A tryptophan stands out from the largely helical binding site of the target, a Sel1 repeat protein from Pseudomonadota. The binder is an antibody Fv. All structures and binding outcomes here are computer predictions, not measurements.

Target: MVNDARGRAMVNLAEVAPLICVPLNREDLDFLVKADAGSADAQNDIGQLFSNAGKPKIALYWLEQAARQGHADAMQWLGRCYIGGEGVPKNKNIGFMWIAKAAAHGHVIAQAQMQDSFTFRLQQV

Starting Fv: VH: QVQLVQSGAEVKKPGASVKVSCKAFGYTFGDYYMHWVRQAPGQGLEWVGWIFPGSGATRYAQKFQGRVTMTRDTSISTAYMELSRLRSDDTAVYYCARADFLDIGTLDSWGQGTMVTVSS VL: DIQMTQSPSSVSASVGDRVTIACQASQYIRYALNWYQQRPGKAPQLLIYKASTLQSGVPSRFSGSGSGTDFTLTINSLQPEDFATYYCQQAYSLPVTFGGGTKLEIK

Computed backbone of the complex, before any changes:
């Protein structure tokens, strides 16, 4: 996919920016192209960008793509979204499933969360 | 409102121990991490460790391993930090600060601090 | 451990000025960067978390930006109560670590 000077590219900044509802610079749009091409790192970065911009539903789409590829930071963030109900209805079971997967992939924060979660998870039951 | 109220200032001799308390108000004590952070006079902030009051689990900075013990009493919503074998460079203000389980490194409410002075 | 480097260590400014404070992490921390304000003789207070999100009750003249390793706290139109020490802190990995602080003084 290449962009030409006449705007006949598959990804045109003028056509994409209005659909996103978030101010994006050129570097952000380059990451979006990489994320659409399947880069787990770019998917996680774009997902966290949208989460910080208050667009959790859009964030979840990208975080889930990265998480399915084994990206530990995306897994941990996705788990937080389900536990807290950001962009999805609260679901602690799904949230802790993602935290546990992140912990298994070496995510240090997720490992601490899993170690300490016993009491927190029991309150759900 | 969330409030953390710490015990009063302490003056100790080298080799002694000190136990600082932090009573929590306005939230579910067992659902938030309690961090301890110290600040020597005129210096920056140094993380000492944390406790998760719901489980009692602790994690200590390597520098304090073997000298610090963090405990809690859930019946009175109070966390404790005990530092043993005190030396003059332990002189500092000791803060408790809480963190949401969902964001365990973000210290969103702080106690007023407890000055611990270690002098001959 | 992730080391946090703040610059400058101190800055003199006047009421009404705009000030920026830089913070650099020794490795990639995404958006997991917090800012704290400590007024003389007081406990630190959370200003900004997740690099750019203002804590409730924080005036809009404060803003945070950056991601990855390079972060900035900006204070627009300084007020007398803003003369304090500011700390950055990473929440990406354990142990959590703080920058050395930036003291903002009246010129």
């Amino acid at each position: 996919m290449v962009n030409d000077a006449r705007g006949r590219a598959m990804v045109n900044l003028a056509e994409v920016a209005p659909l996103i509802c978030v101010p994006l610079n050129r570097e952000d749009l380059d990451f979006l192209v990489k994320a659409d091409a399947g880069s787990a790192d770019a998917q996680n970065d774009i997902g966290q960008l949208f989460s910080n911009a208050g667009k959790p539903k859009i964030a979840l789409y990208w975080l889930e793509q990265a998480a399915r590829q084994g990206h530990a930071d995306a897994m941990q963030w996705l788990g937080r979204c389900y536990i807290g109900g950001e962009g999805v209805p609260k679901n602690k079971n799904i949230g802790f499933m993602w935290i546990a997967k992140a912990a298994a992939h070496g995510h240090v924060i997720a490992q601490a969360q899993m170690q300490d979660s016993f009491t927190f998870r029991l309150q759900q039951v | 409102q969330v409030q953390l109220v710490q015990s009063g200032a302490e003056v100790k001799k080298p080799g002694a121990s000190v136990k600082v308390s932090c009573k929590a108000f306005g939230y579910t004590f067992g659902d938030y991490y309690m961090h301890w952070v110290r600040q020597a006079p005129g210096q920056g902030l140094e993380w000492v460790g944390w406790i998760f009051p719901g489980s009692g689990a602790t994690r200590y900075a390597q520098k304090f391993q073997g000298r610090v013990t963090m405990t809690r009493d859930t019946s009175i919503s109070t966390a404790y930090m005990e530092l043993s074998r005190l030396r003059s460079d332990d002189t500092a203000v000791y803060y408790c600060a809480r963190a949401d389980f969902l964001d365990i490194g973000t210290l969103d409410s702080w106690g007023q601090g407890t000055m611990v002075t270690v002098s001959s | 451990d992730i080391q946090m480097t703040q610059s400058p260590s101190s800055v003199s400014a006047s009421v009404g000025d705009r000030v920026t404070i830089a913070c650099q992490a020794s490795q990639y921390i995404r958006y997991a960067l917090n800012w704290y304000q400590q007024r003389p003789g007081k406990a630190p207070q959370l200003l900004i978390y997740k690099a750019s999100t203002l804590q409730s009750g924080v005036p809009s003249r404060f803003s945070g930006s950056g991601s990855g390793t390079d972060f900035t706290l900006t204070i627009n139109s300084l007020q007398p109560e803003d003369f304090a020490t500011y700390y950055c802190q990473q929440a990406y990995s354990l142990p959590v670590t703080f920058g050395g602080g930036t003291k903002l003084e009246i010129k």

Residues are numbered sequentially along each chain, not by an antibody scheme. Each variant is compared with the parent sequence, the best design up to that point.

## Serine and leucine

What does heavy-chain I104S + light-chain R30L do? Predicted binding is reduced. Heavy-chain I104 rests against target I109 and Q113, while light-chain R30 forms salt bridges with target D45 and D73 and a hydrogen bond with H71. The variant cannot be placed reliably, but losing either the nonpolar bulk or the charge could be responsible.

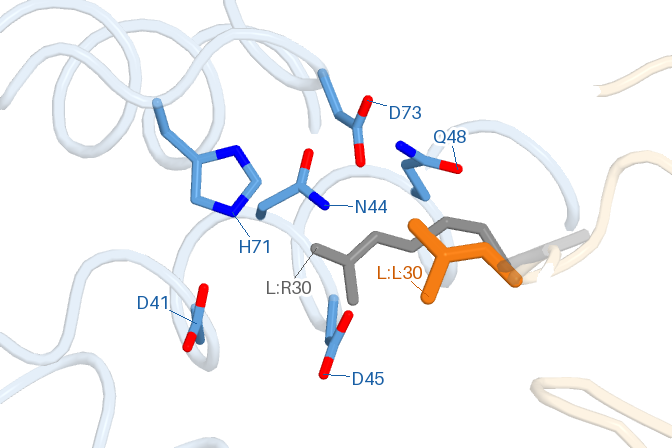
Light-chain R30L overlaid on the parent pose near target D45, H71 and D73, with the old side chain gray, the new one orange and target residues blue. These views use one predicted model apiece and draw its polar contacts as dashes; a bond that most other predictions lack is treated as absent in the text.

## Charges for tyrosines

How does heavy-chain Y33D + light-chain Y31R fare? It is expected to hurt. Heavy-chain Y33 hydrogen-bonds to target D116, and light-chain Y31 lies against target Q48. The new contacts are uncertain, though an aspartate might repel target D116.

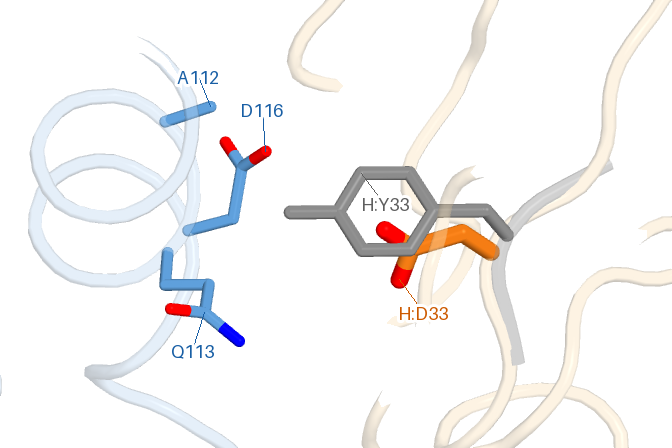
Heavy-chain Y33D overlaid on the parent pose near target A112, Q113 and D116.

## Two CDR-H3 positions

What follows from heavy-chain I104Y + L107T? Predicted affinity is lower, and no dependable pose emerges. Tyrosine may fit poorly where isoleucine meets target I109 and Q113. Heavy-chain L107 has no steady target contact, but replacing it could disturb the loop.

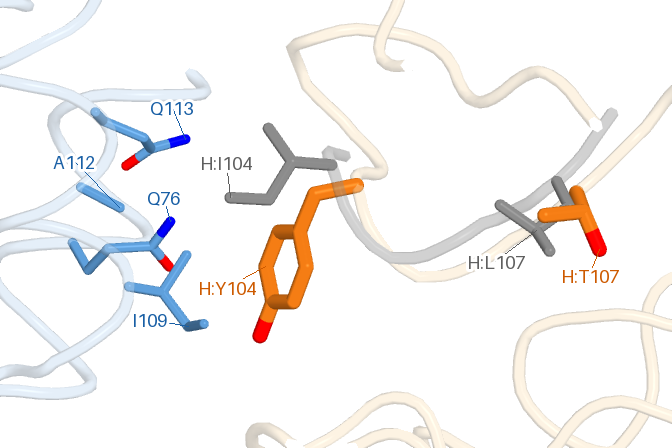
Heavy-chain I104Y + L107T with target I109, A112 and Q113.

## Histidine in CDR-H2

Does heavy-chain R59H matter? It is predicted to diminish binding. The arginine only grazes target A112 and Q115, and the variant's placement is uncertain, so the contacts leave this loss unexplained.

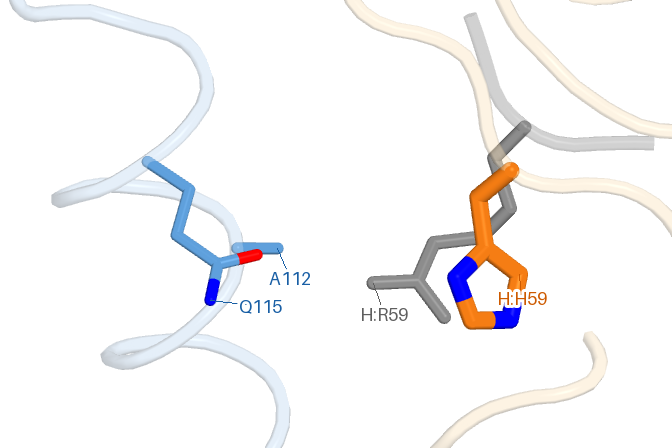
Heavy-chain R59H with target A112 and Q115.

## A ring in CDR-L1

What happens with light-chain R30Y? Predicted binding is improved, and this becomes the parent sequence. Arginine's salt bridges give way to a ring that lies against target D45, Q48 and D73 and hydrogen-bonds to D73. Although the patch is acidic, a broad ring with a polar tip appears to suit it better than a flexible positive charge.

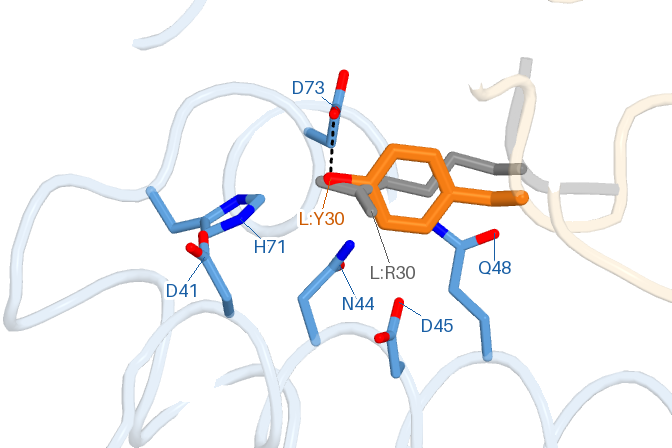
Light-chain R30Y with target D45, Q48 and D73.

## A hydroxyl in CDR-H3

What is the effect of heavy-chain F101Y? Predicted binding is essentially unchanged, so the parent sequence stays. Phenylalanine nestles against target F96, Q113 and S117. Tyrosine meets target R121 instead and keeps the backbone hydrogen bond to Q113, apparently an even trade.

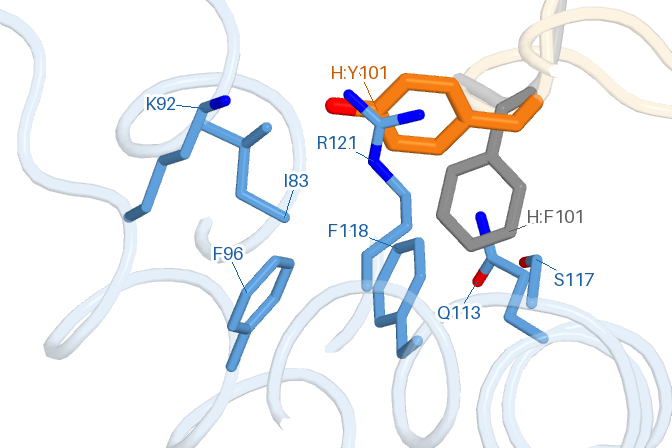
Heavy-chain F101Y with target F96, Q113, S117 and R121.

## Smaller polar side chains

How does heavy-chain Y33N + light-chain Y30T compare? Predicted affinity is far lower. The pair removes one ring from target D116 and another from target D45, Q48 and D73. No reliable pose results, but the shorter replacements probably cannot cover the same surfaces.

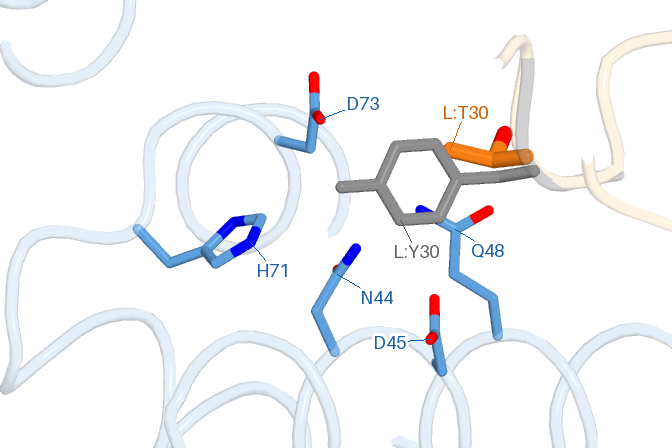
Light-chain Y30T overlaid on the parent pose near target D45, Q48 and D73.

## Phenylalanine and aspartate

What about light-chain Y31F + A91D? The pair is expected to hurt. Phenylalanine keeps tyrosine's contacts with target Q48, L49 and N52, and light-chain position 91 has no steady target contact in either form. Light-chain K50 now sits near target R80, so repulsion may contribute, though neither substitution can be singled out.

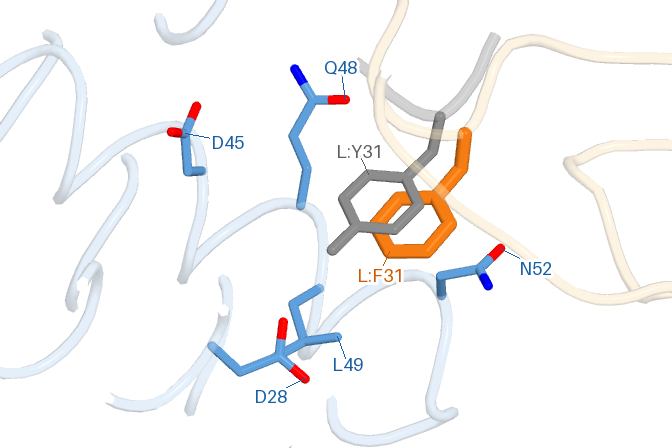
Light-chain Y31F with target Q48, L49 and N52.

## Leucine to phenylalanine

What does heavy-chain L102F bring? Predicted binding is sharply reduced. Leucine touches target I83 while its backbone hydrogen-bonds to target R80. The variant has no trustworthy pose, but a larger, rigid ring may crowd this spot and displace that backbone.

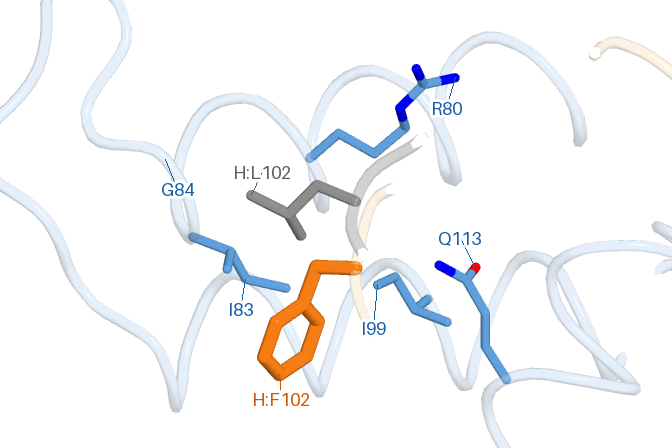
Heavy-chain L102F with target R80, I83 and G84.

## Tyrosine and arginine

How does heavy-chain F101Y + light-chain K50R fare? It is predicted to boost binding, and both substitutions enter the parent sequence. Heavy-chain Y101 now lies against target F96, Q113, D116 and F120, adding a hydrogen bond to the Q113 backbone. Light-chain R50 keeps lysine's contact with the target tryptophan, W77, and gains a hydrogen bond to target Q48.

Elsewhere, heavy-chain D31 bonds to target Q124, heavy-chain F52 reaches target F120, and heavy-chain Y33 trades packing against target D116 for a bond to the A112 backbone. Since F101Y alone is neutral, the gain probably comes from K50R or from the combination.

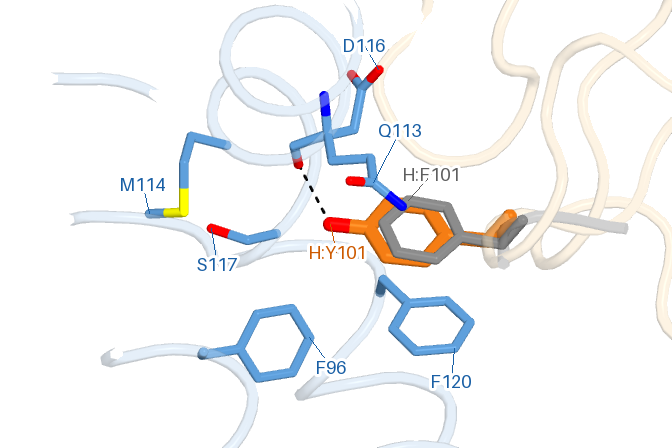
Heavy-chain F101Y with target F96, Q113, D116 and F120.

## One larger, one smaller

What comes of heavy-chain G30K + W50S? Predicted affinity is about the same, and neither is kept. Lysine rests on target Q123, which glycine only brushes, while serine gives up tryptophan's contact with target A112. Heavy-chain R59 engages that alanine instead, but heavy-chain Y33 and Y101 each lose a hydrogen bond. The gains and losses may cancel.

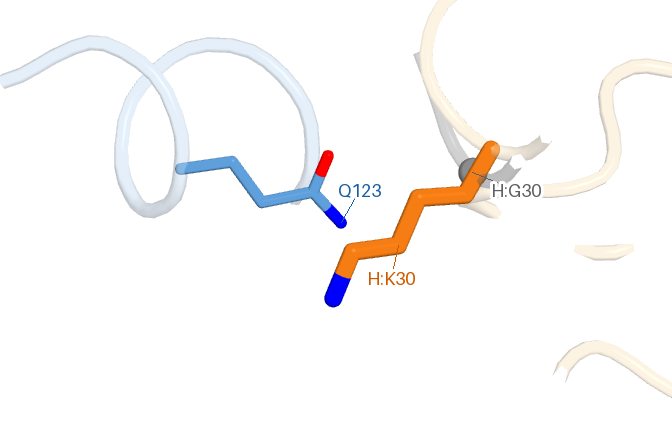
Heavy-chain G30K with target Q123.

## Threonine in CDR-H1

Does heavy-chain G30T make a difference? Predicted binding is reduced. Threonine finds no steady partner where glycine skims target Q123. Heavy-chain D31, F52 and Y101 lose contacts with target Q124, F120 and D116, respectively, suggesting that a branched side chain shifts the surrounding loops.

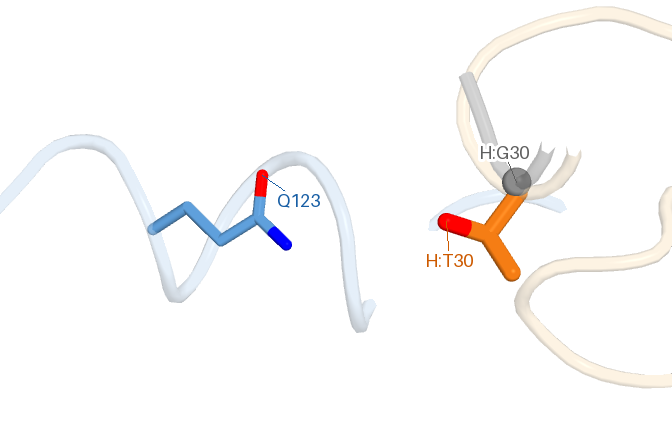
Heavy-chain G30T with target Q123.

## Valine in CDR-L3

What does light-chain Y92V do? It is expected to hurt badly. Tyrosine both leans on and hydrogen-bonds to target D73, whereas valine scarcely reaches target D73, H107 and I109. Light-chain Y30 also loses its bond to target N44. New hydrogen bonds elsewhere seem unable to replace the ring's reach and hydroxyl.

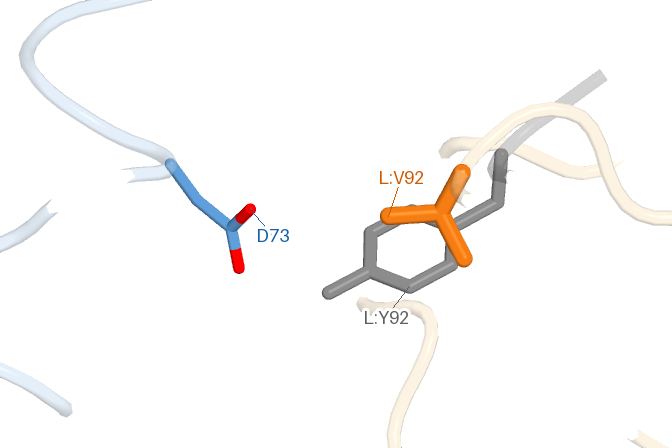
Light-chain Y92V with target D73.

## Two CDR-L1 positions

How does light-chain Y28D + Y31W compare? Predicted affinity is much lower. Aspartate loses tyrosine's faint contact with target D45 and may be unwelcome near that acid. Tryptophan covers target D45 and Q48 instead of Q48, L49 and N52. Heavy-chain contacts also rearrange, hinting that the pair shifts the whole Fv.

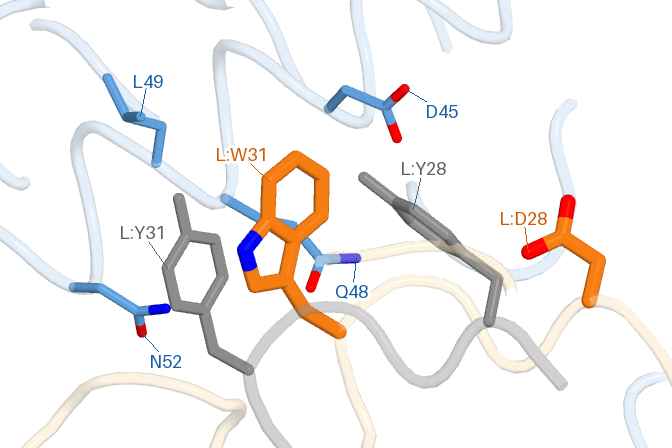
Light-chain Y28D + Y31W with target D45, Q48, L49 and N52.

## Neighbors in CDR-H1

What happens with heavy-chain G30Q + D31Y? The pair is predicted to diminish binding greatly. Glutamine makes no steady contact, and tyrosine exchanges aspartate's hydrogen bond to target Q124 for packing against T119 and Q123. The salt bridge between heavy-chain D103 and target R80 also disappears, which may explain part of the drop.

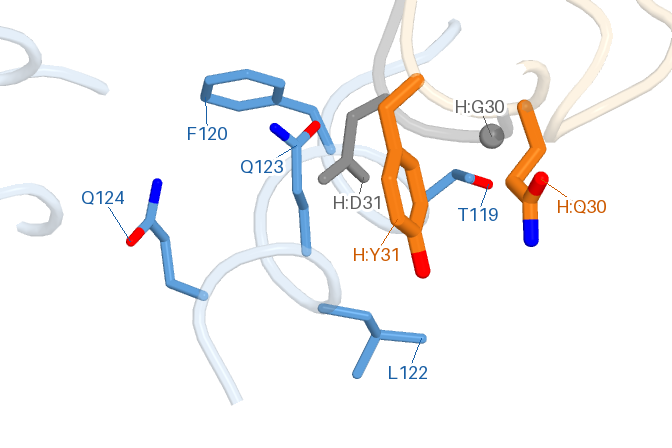
Heavy-chain G30Q + D31Y with target T119, Q123 and Q124.

## The resulting design

The best design carries heavy-chain F101Y with light-chain R30Y + K50R. Its predicted binding is far better than that of the starting Fv, and its interface is modelled with moderate confidence.

Its sequence: VH: QVQLVQSGAEVKKPGASVKVSCKAFGYTFGDYYMHWVRQAPGQGLEWVGWIFPGSGATRYAQKFQGRVTMTRDTSISTAYMELSRLRSDDTAVYYCARADYLDIGTLDSWGQGTMVTVSS VL: DIQMTQSPSSVSASVGDRVTIACQASQYIYYALNWYQQRPGKAPQLLIYRASTLQSGVPSRFSGSGSGTDFTLTINSLQPEDFATYYCQQAYSLPVTFGGGTKLEIK

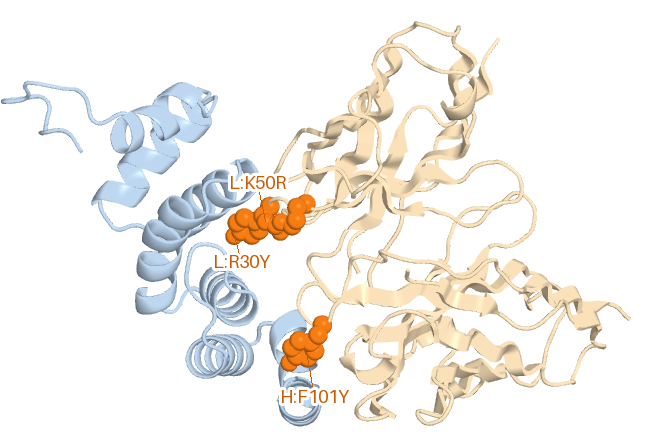
The whole complex, with the target pale blue, the binder pale orange and side chains that differ from the start as orange spheres.

## What the target wants

On the light chain, the predictions favor tyrosines at 30 and 92, which combine packing with hydrogen bonds to target D73. Light-chain Y31 covers target Q48, L49 and N52. Arginine at light-chain 50 spans target W77 and Q48, and is favored alongside heavy-chain Y101.

On the heavy chain, they favor an aromatic ring at 101 by target F96 and Q113, leucine at 102 against target I83, and isoleucine at 104 against target I109. Heavy-chain D31, Y33 and D103 supply polar links to target Q124, D116 and R80, respectively. Support for these three, for heavy-chain I104 and for light-chain Y31 rests only on modelled contacts and paired substitutions.

The predictions argue most directly against a bulky ring at heavy-chain 102, a short nonpolar side chain at light-chain 92, threonine at heavy-chain 30 and histidine at heavy-chain 59. More tentatively, they discourage trading interface tyrosines for small polar or charged residues.